Biochemist: The target is an alpha/beta hydrolase from Bacillaceae, and the chain shown may be only one domain of it. The binder is a nanobody.
Target: MRIEKYKVETPKGTLQYNISGNGKPNIVLINGGSGPIEGWMKILPAISESSSVFSYNRFGVAGSDKPKESQDGFNIVNTLREALTSVGFKPPFLLAGHS
Starting nanobody: QVQLVESGGGSVQAGGSLRLSCAASGNLPDDLYFGWFRQAPGKEREGVAALLRSKGYKYYADSVKGRFTVSLDNAKNTVYLQMNSLKPEDTALYYCAAVLASEANNPMNPLYYDYWGQGTQVTVSA
Both chains are numbered sequentially as shown, so antibody numbering schemes don't apply. Where does the nanobody sit?

Structural biologist: On the target's strands around E4 to E9 and Y17, the helix stretch E82 to V87, and the loop from G88 to K90. Binder residues K58, Y60 and D62 pair backbone to backbone with the target's E9, K7 and K5, while K65 forms a salt bridge with E9. Y59 in CDR2 packs on V8, S86 and V87, and CDR3 covers Y6, I19, N22, N26 and the 88–90 loop. All of this is modelled, and whether a mutation strengthens, weakens or preserves binding is likewise computed, not measured.

Biochemist: The first round is A104S, in CDR3. What does A104 do?

Structural biologist: Its backbone hydrogen-bonds the target's K90; the methyl side chain has no listed contact. With serine, the modelled interaction gets stronger, so S104 enters the baseline. The contacts don't explain why: the backbone bond to K90 stays, and binder Y112 even loses its packing on the target's N22.

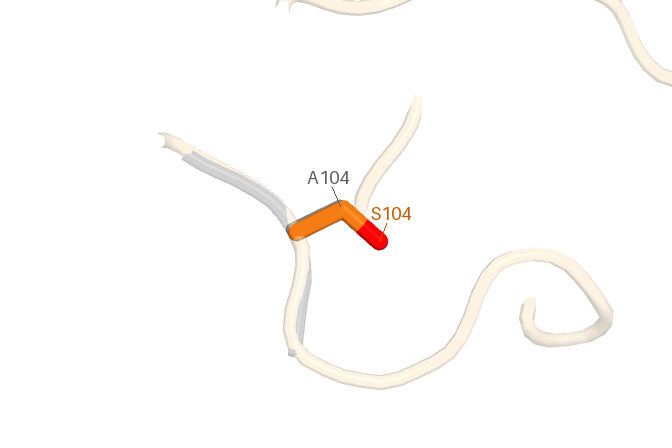
Close-up of A104S, old side chain in gray and new one in orange; target residues would be blue, but none is close enough to be drawn. In every panel, a dashed line is a polar contact in that particular model; the text counts only contacts that most of the models share.

Biochemist: Next is N106S, also in CDR3. N106 packs on the target's I19. Does a shorter polar side chain do the same job?

Structural biologist: No, the modelled interaction gets weaker, and the baseline keeps N106. S106 makes no steady contact with the target. Serine is probably too small to maintain the packing on I19.

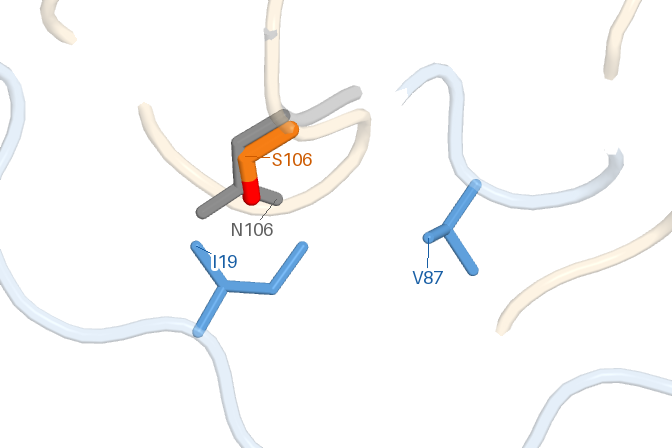
Close-up of N106S with the target's I19 and V87.

Biochemist: The same position then takes N106W. I19 is greasy, so how does a large aromatic ring fare there?

Structural biologist: The predicted binding becomes much weaker, and the mutation is dropped. The model can't place W106 with any confidence, so its contacts can't be read. Tryptophan's bulk may be more than this spot accommodates.

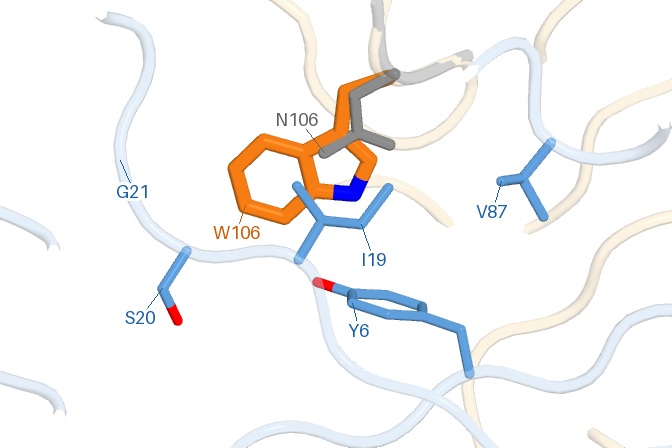
Close-up of N106W with the target's Y6, I19, S20, G21 and V87.

Biochemist: N106F tries a smaller ring against the same I19. Is that any different?

Structural biologist: Hardly: the modelled interaction again gets much weaker, and N106 stays. F106 has no reliable position either. Since both rings fail, size again looks like the likelier problem, though an uncertain pose is thin evidence.

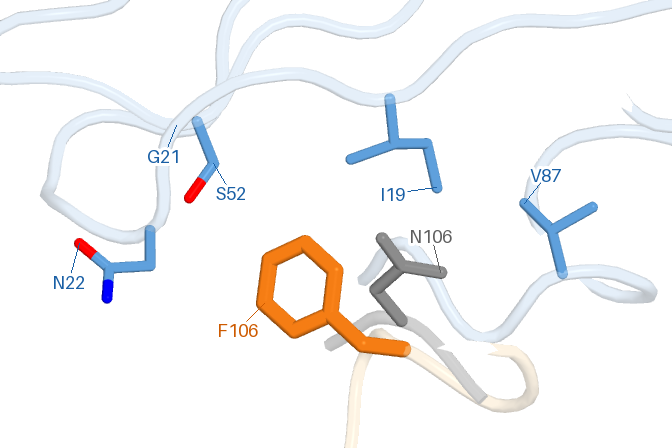
Close-up of N106F with the target's I19, G21, N22, S52 and V87.

Biochemist: Now N109V, further along CDR3. N109 only grazes the target's G21 and N22. Is it free to change?

Structural biologist: Apparently not. Valine makes the modelled interaction much weaker, so N109 remains in the baseline. V109 isn't placed confidently, which leaves the cause open; losing a polar side chain beside polar N22 may contribute.

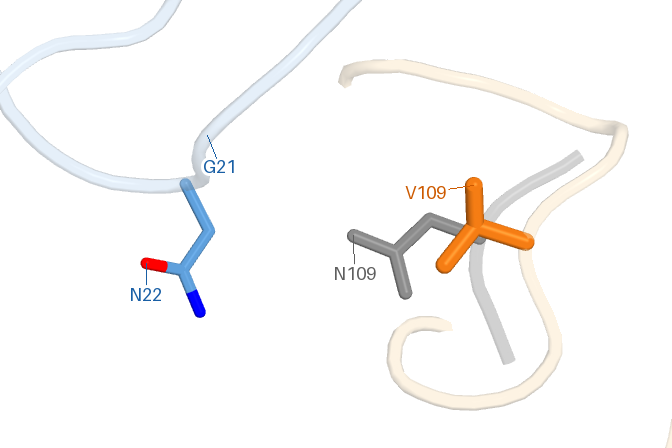
Close-up of N109V with the target's G21 and N22.

Biochemist: Back to position 104 with S104H. In the baseline, the backbone of S104 bonds to K90. What does a larger, polar ring do?

Structural biologist: It weakens the modelled interaction, and S104 is kept. H104 makes only slight contact with the target's V87, G88 and K90, and the backbone bonds to K90 from both 104 and neighbouring A101 disappear. The larger side chain probably disturbs this tight stretch.

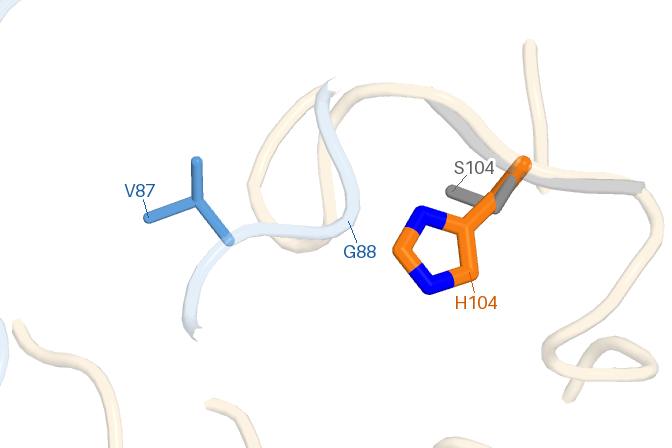
Close-up of S104H with the target's V87 and G88.

Biochemist: N109K puts a positive charge where N109 merely brushes G21 and N22. The target's E4 is within a lysine's reach. Does that help?

Structural biologist: The contacts look attractive, yet the modelled interaction gets much weaker, and the baseline is unchanged. K109 forms a salt bridge with E4 and a hydrogen bond with Y6, but binder N105 loses its hydrogen bond to the backbone of K90. The new charge pair evidently doesn't repay what the change costs.

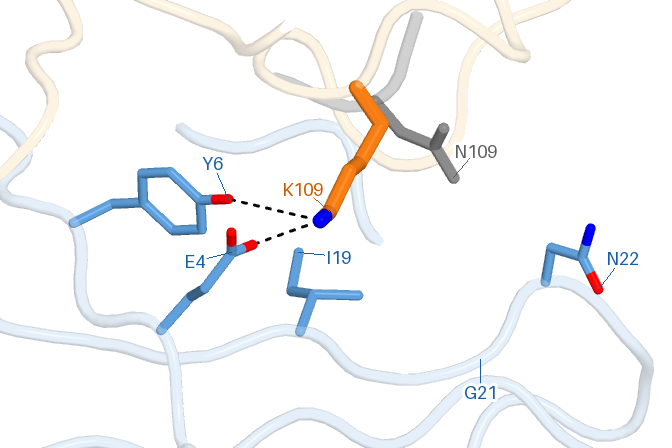
Close-up of N109K with the target's E4, Y6, I19, G21 and N22.

Biochemist: Y59H moves to CDR2. Y59 packs on V8, S86 and V87 and hydrogen-bonds the backbone of S86. What happens with histidine?

Structural biologist: Here the modelled interaction gets much stronger, and H59 joins S104 in the baseline. H59 keeps those contacts and adds packing and a hydrogen bond to the target's Y17. Nearby, binder Y33 now bonds to the backbone of S86, and Y57 bonds to and packs on E82. Several CDR3 hydrogen bonds to K90 are lost. The smaller ring may simply settle better against Y17, but so much shifts that no single contact can claim the gain.

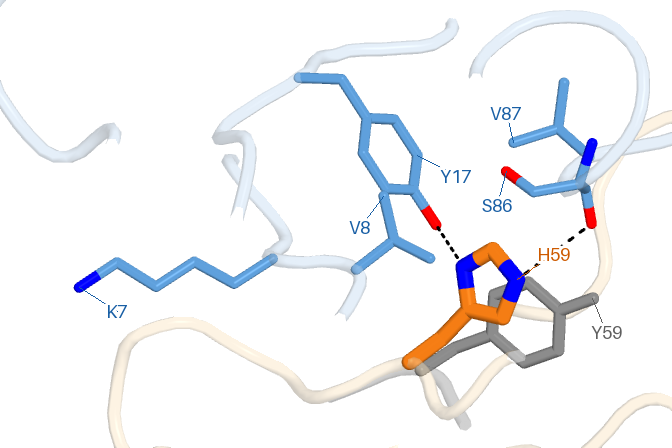
Close-up of Y59H with the target's K7, V8, Y17, S86 and V87.

Biochemist: On that new baseline comes N105T, in CDR3. N105 now hydrogen-bonds N26 and S52 and packs on F89. Can threonine replace it?

Structural biologist: Not fully; the modelled interaction gets weaker, and N105 stays. T105 still packs on F89 but loses both hydrogen bonds, and N106 loses its backbone pairing with V87. Threonine is polar but shorter than asparagine, so it probably can't reach the same partners.

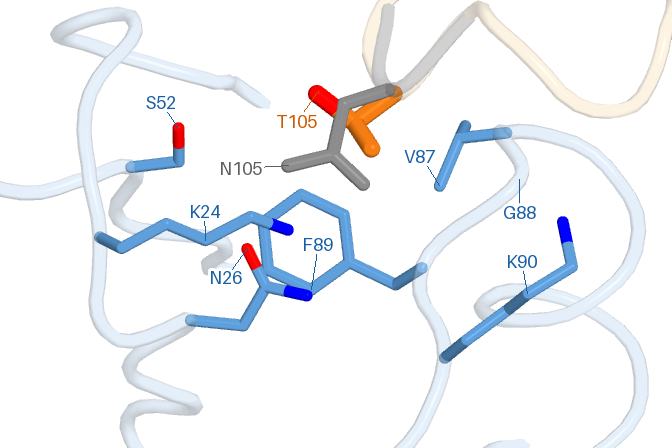
Close-up of N105T with the target's K24, N26, S52, V87, G88, F89 and K90.

Biochemist: S102E places a negative charge near the target's K90, which S102 only just touches. Do the opposite charges find each other?

Structural biologist: Not in the model. The predicted interaction holds about level, and S102 is retained. E102 touches K90 as lightly as serine does, with no salt bridge, so the charge likely has little to act on.

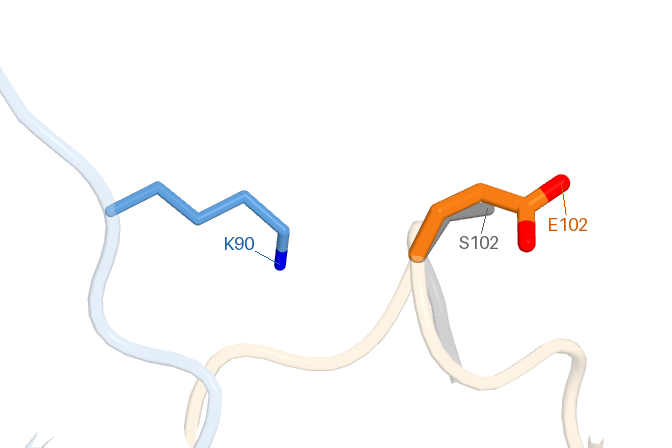
Close-up of S102E with the target's K90.

Biochemist: M108I swaps one hydrophobic side chain for another. M108 packs on the target's Y6. Does shape matter here?

Structural biologist: Not noticeably: the modelled interaction is about as strong as before, so M108 stays. I108 also packs on Y6, and binder A61 now joins it there. Either greasy side chain seems to satisfy that surface.

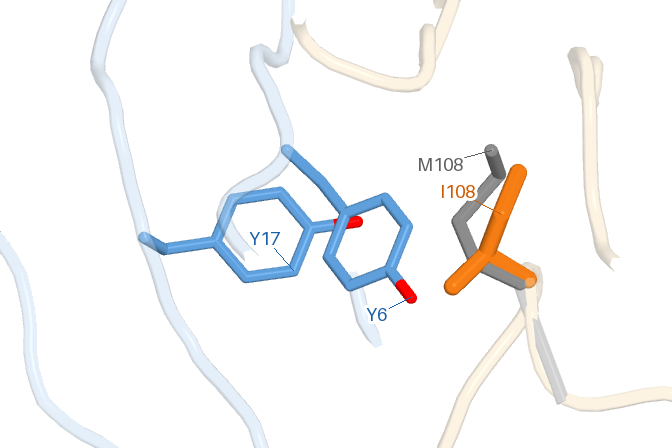
Close-up of M108I with the target's Y6 and Y17.

Biochemist: H59F returns to CDR2. H59 packs on V8, Y17, S86 and V87, with hydrogen bonds to Y17 and the backbone of S86. Phenylalanine can't make those bonds. Does it matter?

Structural biologist: Surprisingly little; the modelled interaction is essentially unchanged, and H59 is kept. F59 packs on the same four residues without either hydrogen bond. That suggests the ring packing, including on Y17, matters more than the side chain's hydrogen bonds.

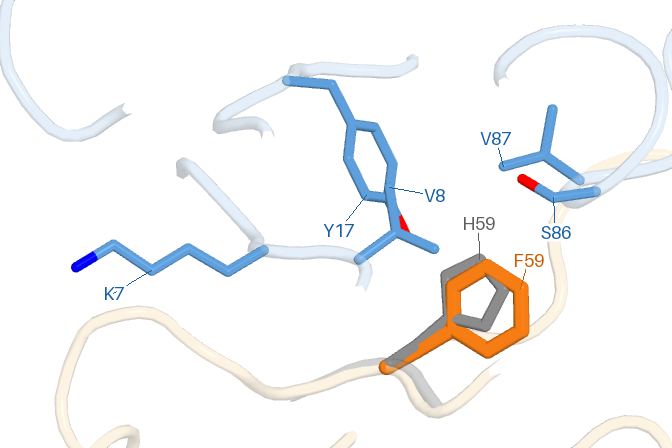
Close-up of H59F with the target's K7, V8, Y17, S86 and V87.

Biochemist: Y112P removes an aromatic ring at the end of CDR3, where Y112 packs on N22. What is lost?

Structural biologist: The contact, but not the predicted strength, which stays about the same. Y112 remains in the baseline. P112 has no steady target contact, so the packing on N22 probably contributes little.

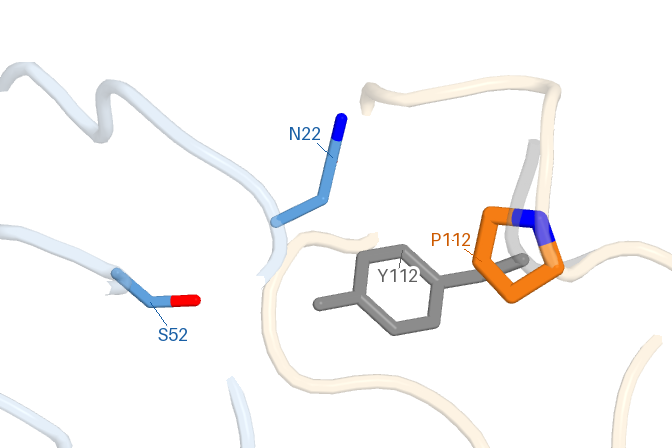
Close-up of Y112P with the target's N22 and S52.

Biochemist: N105L is the greasy version of the earlier N105 mutation. The asparagine bonds to N26 and S52 and packs on F89. Could leucine compensate through F89?

Structural biologist: It doesn't. The modelled interaction gets much weaker, and N105 stays. L105 loses both hydrogen bonds and the F89 packing, making only faint contact with I19, V87 and G88. H59 also stops packing on V87, and N106 loses its backbone bond there. A nonpolar side chain can't satisfy polar N26 and S52.

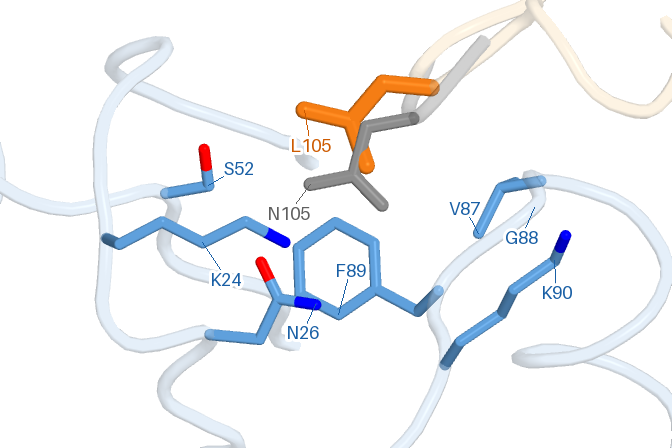
Close-up of N105L with the target's K24, N26, S52, V87, G88, F89 and K90.

Biochemist: S104W tests a big aromatic ring at 104, where S104 now has only light contact with V87, G88 and K90. Does more surface pay off?

Structural biologist: It gains surface, but the modelled interaction gets weaker, and S104 holds its place. W104 packs on S86, V87 and G88. As with histidine, the likely trouble is bulk, whose cost outweighs the added packing.

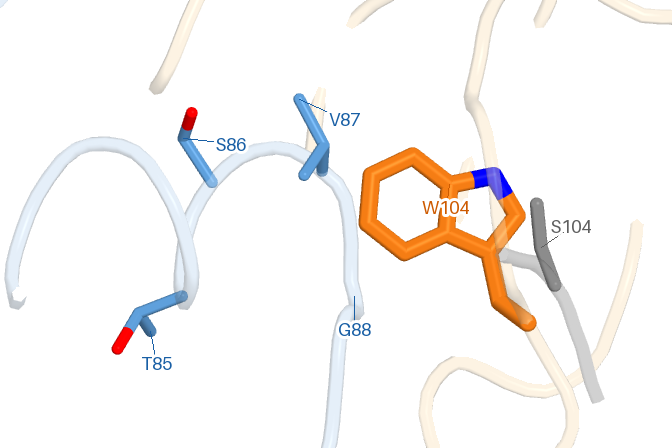
Close-up of S104W with the target's T85, S86, V87 and G88.

Biochemist: And S102W, beside K90, which S102 scarcely meets?

Structural biologist: The modelled interaction stays about where it was, and S102 is kept. W102 touches K90 just as lightly. Serine, glutamate and tryptophan all perform alike, so this position probably faces mostly away from the target.

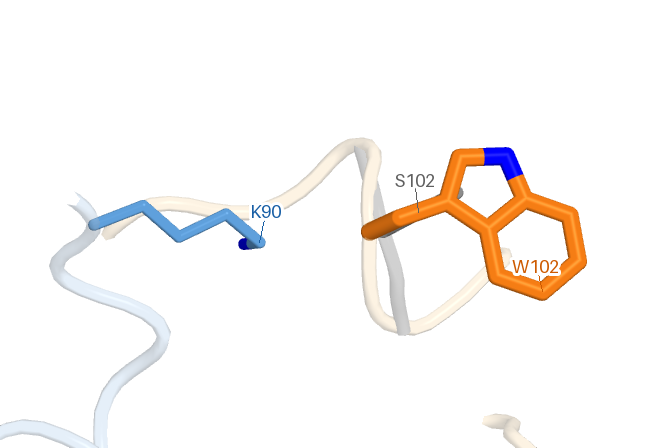
Close-up of S102W with the target's K90.

Biochemist: Which design comes out best overall?

Structural biologist: The one carrying A104S + Y59H, with a much stronger modelled interaction than the starting nanobody.
Best design: QVQLVESGGGSVQAGGSLRLSCAASGNLPDDLYFGWFRQAPGKEREGVAALLRSKGYKHYADSVKGRFTVSLDNAKNTVYLQMNSLKPEDTALYYCAAVLASESNNPMNPLYYDYWGQGTQVTVSA

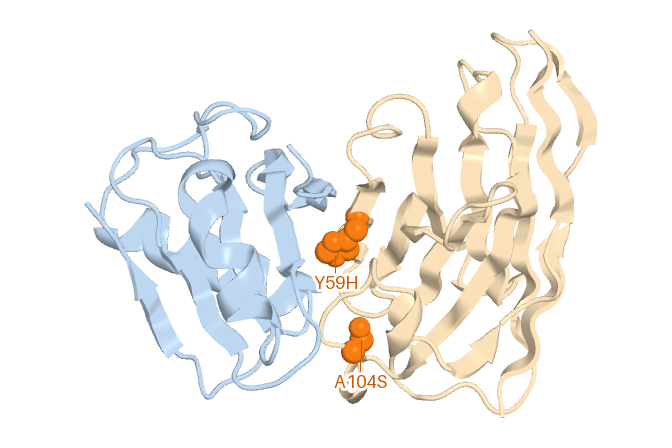
The whole final complex, target in pale blue and binder in pale orange, with the side chains that differ from the start as orange spheres.

Biochemist: So what does this target want from a binder?

Structural biologist: The predictions favor a compact ring at 59, packed on V8, Y17, S86 and V87. Histidine and phenylalanine do equally well there, and both beat tyrosine. At 105 they favor asparagine, which bonds to N26 and S52; threonine costs some predicted strength and leucine much more. Position 106 wants a mid-sized polar side chain against I19, since serine is weaker and large rings far worse. Position 104 prefers small serine to alanine, histidine or tryptophan, though the contacts don't show why it beats alanine.

Biochemist: And what should a designer avoid?

Structural biologist: Bulk at 104 and 106, and either valine or lysine at 109, even though lysine finds a salt bridge. A new contact isn't a gain if it disturbs its neighbours. Position 108 needs a hydrophobic side chain on Y6, as far as methionine and isoleucine show, while 102 and 112 look tolerant. The backbone pairing by K58, Y60 and D62 and the K65–E9 salt bridge persist in the final model. They look worth preserving, but no round tests them. Nor does any round test E46, whose negative charge sits near the target's E4.